Biochemist: The target is an HTH domain protein from Halobacterium.

Target sequence: MSQSQLAAPSRTADDDDSDITATGELMQRILDAFDDAECRQILESTDDAALTAGEIADECDLPSSTAYRKIDRLTEAGLLSETLRIRRSGKHVSEYTCTVDDVTLSVSHNGVEATLSCTPTDAGTAGPAQPFAD

Starting nanobody: EVQLLESGGGLVQPGGSLRLSCAASGFSFRFFAMSWVRQAPGKGPEWVSGISGGQGRTYYAASVKGRFTISRDNSKNTLYLQMNSLRAEDTAVYYCARGGSPGISSESVPRGQGTLVTVSS

In silico complex, binder last:
Amino acid sequence: MSQSQLAAPSRTADDDDSDITATGELMQRILDAFDDAECRQILESTDDAALTAGEIADECDLPSSTAYRKIDRLTEAGLLSETLRIRRSGKHVSEYTCTVDDVTLSVSHNGVEATLSCTPTDAGTAGPAQPFAD
Amino acid sequence: EVQLLESGGGLVQPGGSLRLSCAASGFSFRFFAMSWVRQAPGKGPEWVSGISGGQGRTYYAASVKGRFTISRDNSKNTLYLQMNSLRAEDTAVYYCARGGSPGISSESVPRGQGTLVTVSS
């Protein structure tokens, strides 16, 4: 059952999409990610923060190579979004943030779908996003 | 398999404009940051511009800010670089790369074969 996820969008020039519907291979990537305890841990650590891969590895107590592989899987599944941060040195580093509030699985005669509700890195999330900076 | 194919390079006079394109396939393009990196003859690679995944916030090296515009079309899996007010020092091979900087993946940075931009009178 779909809901009105865009109850109070405060859009900026680069605001995100509200929902993504996934079937087939993308849906399988989403399901595989949620089946993995370490992937879930990464999503939790990035829910209210944008973290580098090193920060994720440290926070989740993962080997660096494992963190990179799972971050790639999560990004391929659309559960993380890769953004850039400029460091004071002038160099750029990738940070990762969880893109979703909810994943809803729906079953019908047309098949199985996963619907991803966007996280308010925009102003799209009304309630739980008040701690987030836009 | 990740594939990136740059196009749109060529010979242009100073002050001219070019638009580079990068066709991407083999990965979930819209969720990854993408960047343009250039390498002038006899020099090391220089990061030029980057764009975040999803919403597509943009970032620029100081040397190109105000002259270059990065953009993406997630429906076409295509990255663009609009280059205006070109200067001789912009002459380089331009590469499309997945991610925001070298080492976005511990294995290797996926990038294309590059497209040559020559700015000359």

All the structures and changes in binding here are computed predictions, not measurements.

The first mutant pairs F32R in CDR1 with G100P in CDR3, numbering sequentially along each chain. F32 rests against target T75 and E76, while G100 grazes target E82, L84, H92 and S94. True or false: the pair changes binding very little.

Structural biologist: False; predicted binding improves greatly. This becomes the template, the best design so far, on which further mutations are made. In a shifted pose, R32 forms salt bridges with target D72, E76 and E82 and still contacts T75, while P100 lies against target H92 and V93. A positive charge probably suits that acidic patch, though this mutant cannot apportion the credit.

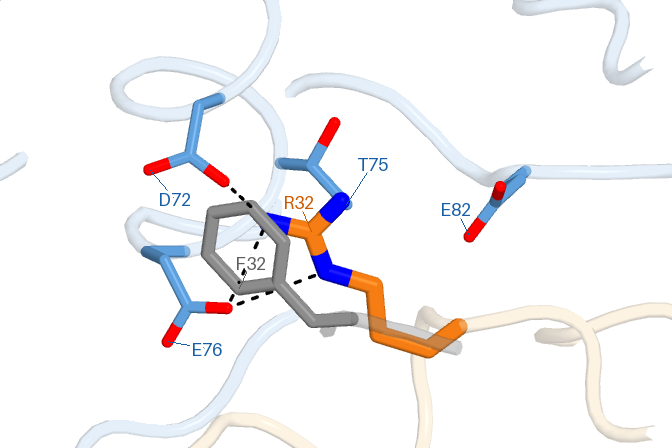
F32R beside target D72, T75, E76 and E82, with the old side chain gray, the new one orange and target residues blue. Each close-up shows one of several predicted models, with close polar atoms joined by dashes; some don't hold up in repeat predictions, and the text doesn't count them.

Biochemist: R30 in CDR1 leans on target I20. Does R30Y leave binding unchanged?

Structural biologist: Yes, predicted binding is about the same, so the template stays. The pose moves and Y30 meets target P9 instead, perhaps trading one modest contact for another.

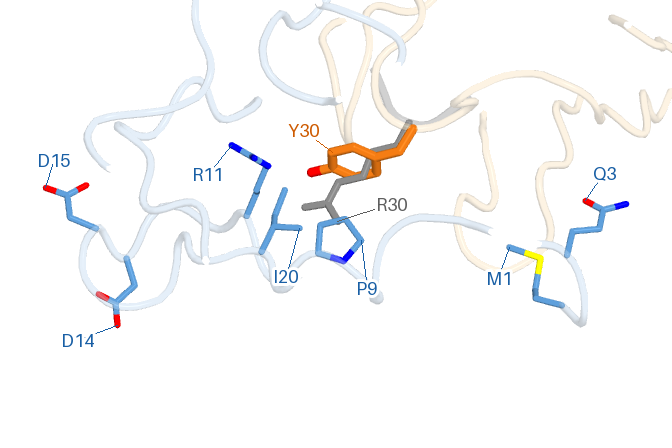
R30Y with target residues including P9 and I20.

Biochemist: S52 in CDR2 contacts target T83 and hydrogen-bonds to the L84 backbone. I104 in CDR3 sits against target H92. Do S52T and I104W together do anything to binding at all?

Structural biologist: Yes, they are predicted to weaken it greatly. The binder shifts, T52 keeps T83 but loses the hydrogen bond, W104 finds no stable partner, and binder A33 leaves target L84. Threonine's branching or tryptophan's bulk could be responsible.

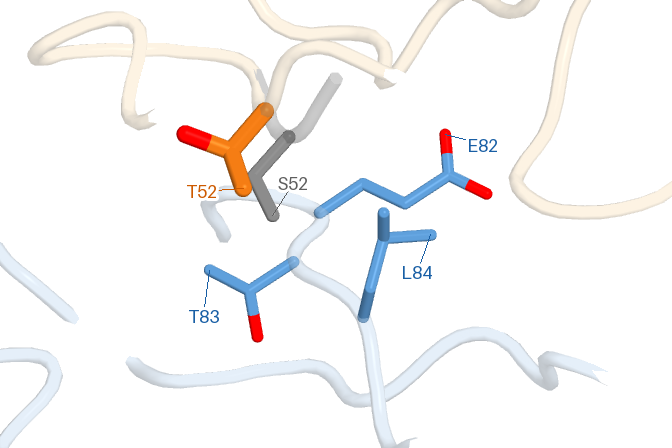
S52T with target E82, T83 and L84.

Biochemist: R30 touches target I20, while R57 in CDR2 has no lasting target contact. R30K with R57M: keep or toss, binding-wise?

Structural biologist: Either; modelled binding hardly changes, and the template stands. The pose shifts, K30 brushes target D17, and M57 remains unengaged. Neither arginine seems essential.

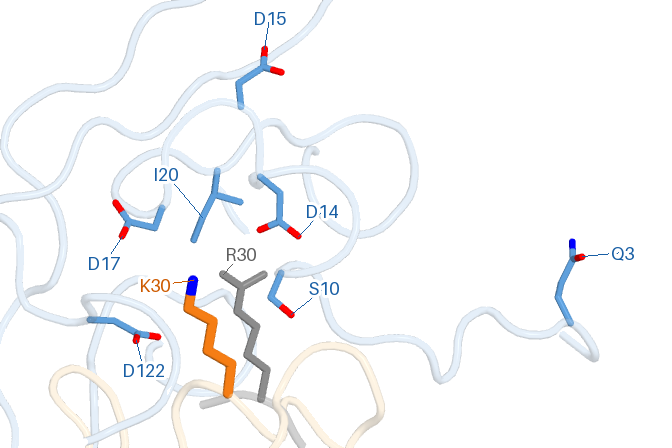
R30K with target residues including D17 and I20.

Biochemist: S101 in CDR3 only skims target H92. True or false: compared with the template, S101R changes binding very little.

Structural biologist: False; predicted binding deteriorates. The pose changes and R101 just reaches target K91. Bringing positive charges together may be unfavorable, although the contact is faint.

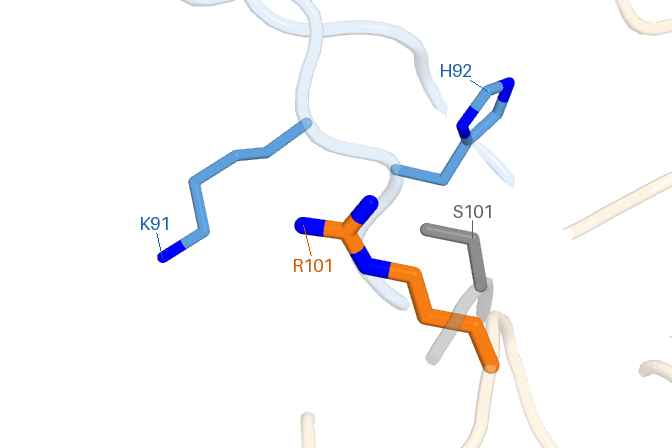
S101R with target K91 and H92.

Biochemist: Q55 in CDR2 makes no consistent contact with the target. Does Q55D leave binding unchanged?

Structural biologist: No, computed binding goes up, and Q55D joins the template. D55 lightly touches target T83, A123 and A126, while binder R30 loosens from target I20. These contacts don't explain the gain.

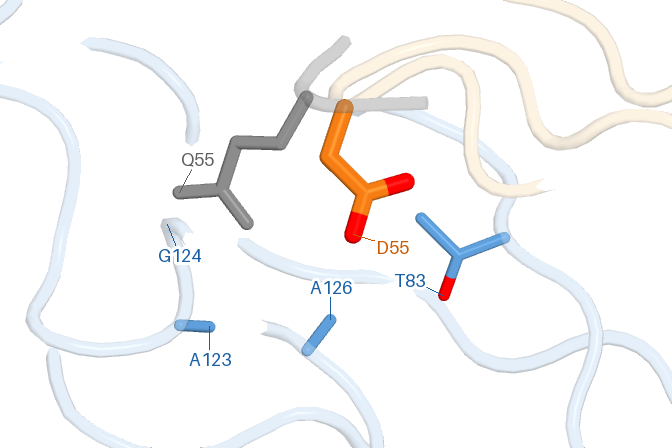
Q55D with target T83, A123, G124 and A126.

Biochemist: Binder R32 pairs with target D72, E76 and E82 and rests on T75. Does R32Y do anything to binding at all?

Structural biologist: Yes, it weakens predicted binding. Y32 hydrogen-bonds to D72 and to the backbones of D72 and E76, and lies against T75 and E76. But the salt bridges are gone, and binder P100 loses its packing with target H92 and V93. Neutral hydrogen bonds apparently cannot replace the charge.

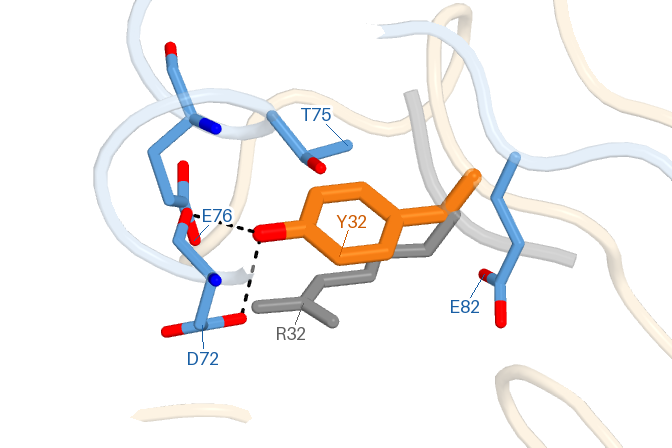
R32Y with target D72, T75, E76 and E82.

Biochemist: F31 in CDR1 contacts target I20 and G78, and its backbone bonds to that of E82. Y59 in CDR2 covers target L84 and I86 and hydrogen-bonds to the L84 backbone. F31S with Y59N: keep or toss?

Structural biologist: Either; predicted binding is similar, so the template is retained. S31 keeps the backbone link and contacts target T75, hydrogen-bonding to its backbone. N59 keeps I86 and bonds to target Q130. These gains may offset the lost aromatic contacts, along with lost hydrogen bonds from binder S28 to target E76 and packing from binder P100 to target V93.

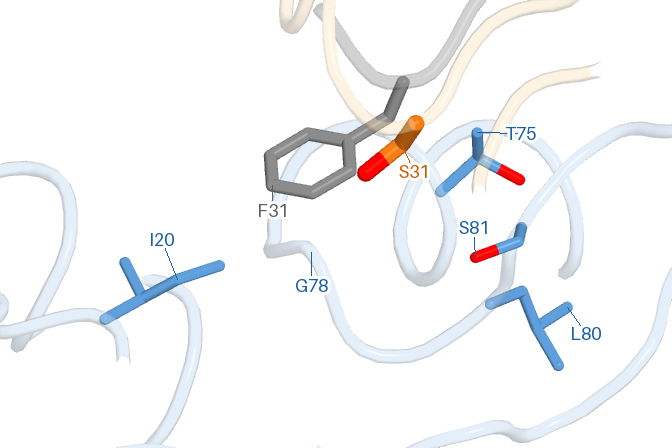
F31S with target I20, T75, G78, L80 and S81.

Biochemist: F27 in CDR1 grazes target E76. True or false: F27W changes binding very little.

Structural biologist: False; modelled binding deteriorates. W27 reaches target L26, E76, A77 and G78 and bonds to the E76 backbone. However, binder S28 loses hydrogen bonds with E76, and binder R32 loses its salt bridge to target E82. The larger ring seems to gain contacts at its neighbors' expense.

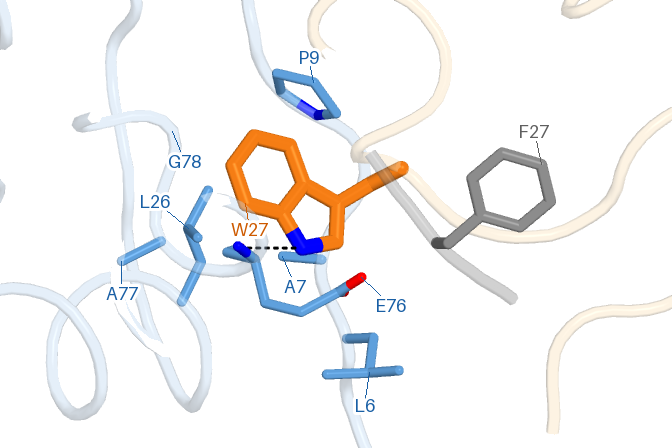
F27W with target residues including L26, E76, A77 and G78, the old binder laid onto the new pose.

Biochemist: Binder S52 still contacts target T83 and bonds to the L84 backbone. Does S52N leave binding unchanged?

Structural biologist: No, predicted binding goes up, and S52N enters the template. N52 preserves both interactions, while the pose adjusts and binder A33 gains contact with target T83. Asparagine may hold that hydrogen bond in a geometry that seats the binder better on this strand.

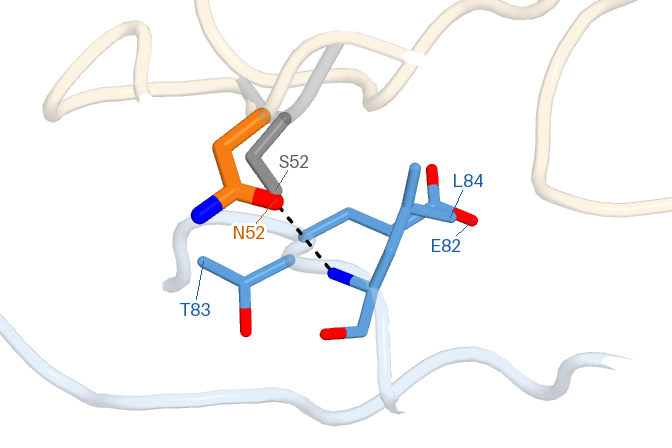
S52N with target E82, T83 and L84.

Biochemist: Binder R30 now only brushes target I20, while R32 engages the acidic patch and target T75. Do R30K and R32L together do anything to binding?

Structural biologist: Yes, they weaken it sharply in the prediction. L32 keeps T75 but cannot form salt bridges, and K30 skims target D17 and I20. As the binder moves, its S28 loses hydrogen bonds to target E76, though its F31 gains target T99 and its R98 pairs with target E82. R32L is the likelier cause, since R30K was tolerated in an earlier pair.

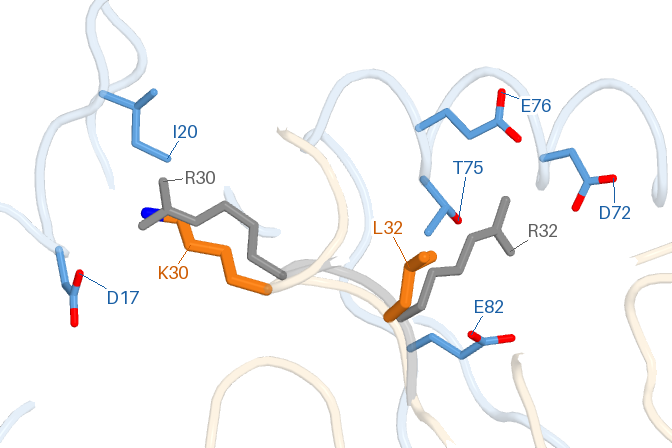
R32L and R30K with target D17, I20, D72, T75, E76 and E82.

Biochemist: G50 in CDR2 just reaches target L84. G50A: keep or toss, binding-wise?

Structural biologist: Toss; computed binding worsens. A50 makes no stable contact, and in the altered pose binder A33 loses target T83 and L84, while framework W47 loses target I86. Even a methyl group may disturb how this surface fits.

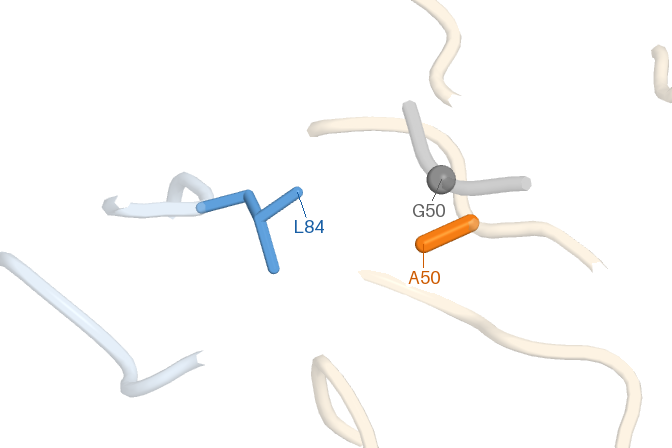
G50A with target L84.

Biochemist: Back to binder R32, with its salt bridges to target D72, E76 and E82. True or false: R32S changes binding very little.

Structural biologist: False; predicted binding deteriorates. S32 only grazes target T75 and E82, and binder S28 loses hydrogen bonds to target E76. As with tyrosine and leucine, the missing positive charge is the likely problem.

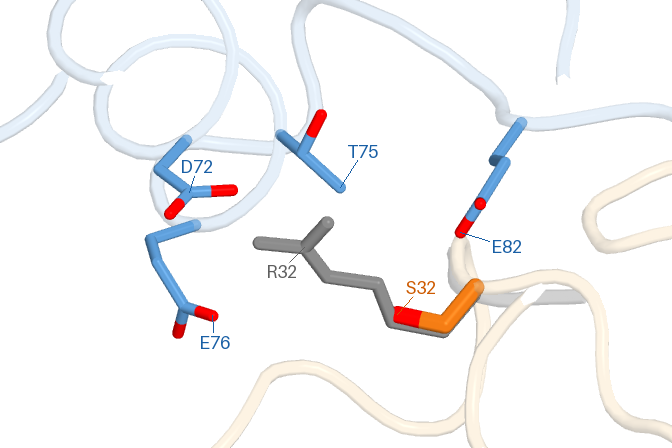
R32S with target D72, T75, E76 and E82.

Biochemist: Binder P100 now nestles against target L84, H92 and V93. Does P100A leave binding unchanged?

Structural biologist: Yes, essentially unchanged in the prediction, and the template keeps proline. Despite a shift in pose, A100 holds on to H92 and V93, suggesting that a small nonpolar side chain suffices without the ring.

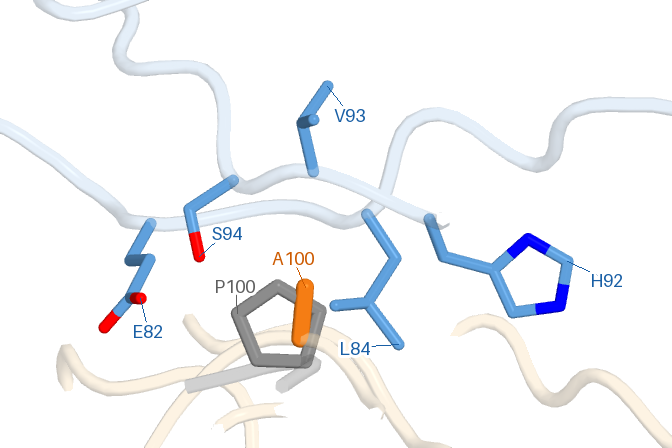
P100A with target E82, L84, H92, V93 and S94.

Biochemist: G99 in CDR3 lightly touches target E82, L84 and S94. Does G99R do anything to binding at all?

Structural biologist: Yes, it weakens modelled binding. R99 lies against target H92 and hydrogen-bonds to its backbone, but the pose moves and it forms no salt bridge with E82. Glycine's small size or backbone freedom may matter here.

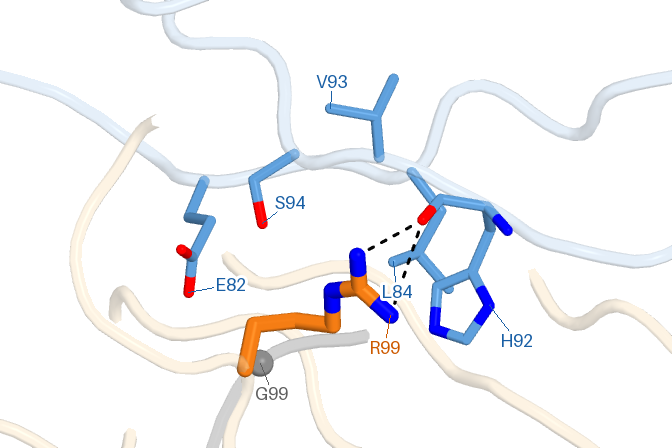
G99R with target E82, L84, H92, V93 and S94.

Biochemist: In CDR1, A33 fits against target E82, T83 and L84, with its backbone bonded to E82, while M34 brushes L84. A33D with M34D: keep or toss?

Structural biologist: Toss; predicted binding is far worse. No reliable pose emerges, so the new contacts are unknown. D33 might repel target E82, and position 34 usually points into a nanobody's core, where a charge could disrupt folding. Either or both could contribute.

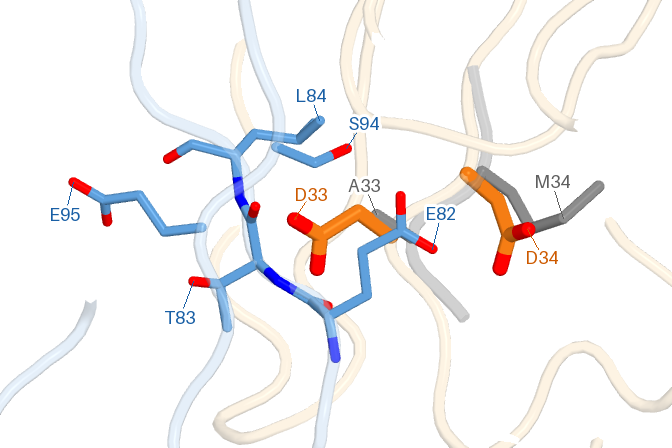
A33D and M34D laid onto the earlier design's pose, with target E82, T83, L84, S94 and E95.

Biochemist: Binder F31 rests on target I20 and G78 and shares a backbone hydrogen bond with E82. True or false: F31H changes binding very little.

Structural biologist: True, as predicted, and the template stays. H31 keeps G78 and the backbone bond but gives up I20, and binder S28 loses hydrogen bonds to target E76. Together with the serine mutant, this suggests that the backbone matters more here than the side chain.

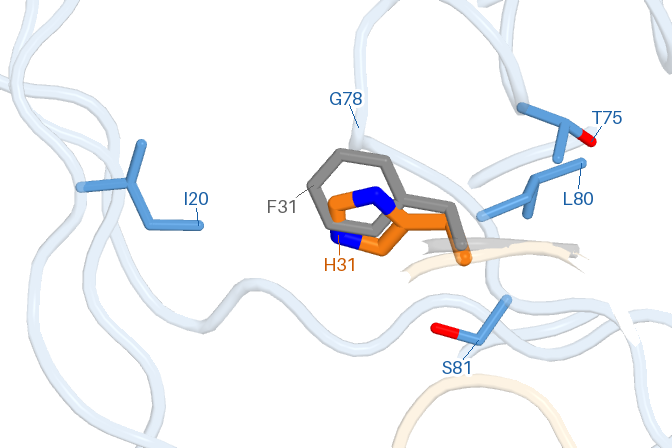
F31H with target I20, T75, G78, L80 and S81.

Biochemist: Which design is best overall?

Structural biologist: The template carrying F32R, S52N, Q55D and G100P. Its predicted binding is far better than the starting nanobody's, and its interface is modelled with confidence.

Final sequence: EVQLLESGGGLVQPGGSLRLSCAASGFSFRFRAMSWVRQAPGKGPEWVSGINGGDGRTYYAASVKGRFTISRDNSKNTLYLQMNSLRAEDTAVYYCARGPSPGISSESVPRGQGTLVTVSS

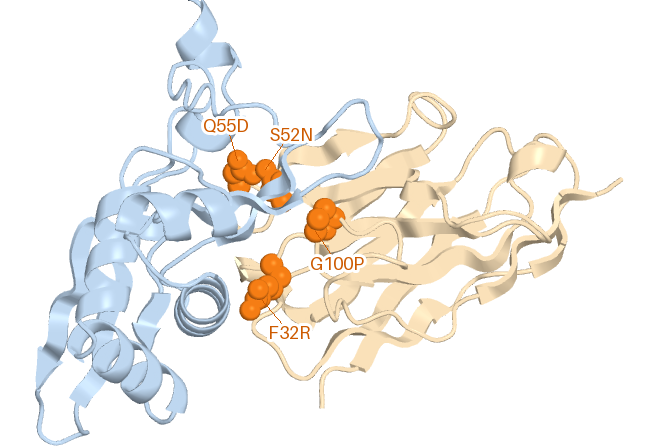
The final complex, with the target pale blue, the binder pale orange and the side chains that differ from the start as orange spheres.

Biochemist: So what does this target want from a binder?

Structural biologist: The predictions most clearly favor arginine at binder position 32, facing target D72, E76 and E82, with binder S28 also hydrogen-bonding to E76. They favor a close fit along the target strand from E82 to L84 as well. There, binder positions 31, 33 and 53 supply backbone hydrogen bonds, alanine at 33 packs closely, and asparagine at 52 does better than serine.

A small nonpolar residue at binder 100, proline or alanine, suits target H92 and V93, while binder W47 and Y59 cover the area around target L84, I86 and H92. Aspartate is favored over glutamine at binder 55 for unclear reasons, and positions 30, 31, 57 and 59 tolerate the substitutions tried in otherwise intact interfaces.

The predictions argue against removing the binder's charge at 32, enlarging F27 or G50, and placing arginine at 99 or 101. They also disfavor the pairs A33D with M34D and S52T with I104W. Extra contacts seem to be a poor trade when they disturb the salt bridges or the fit along the strand.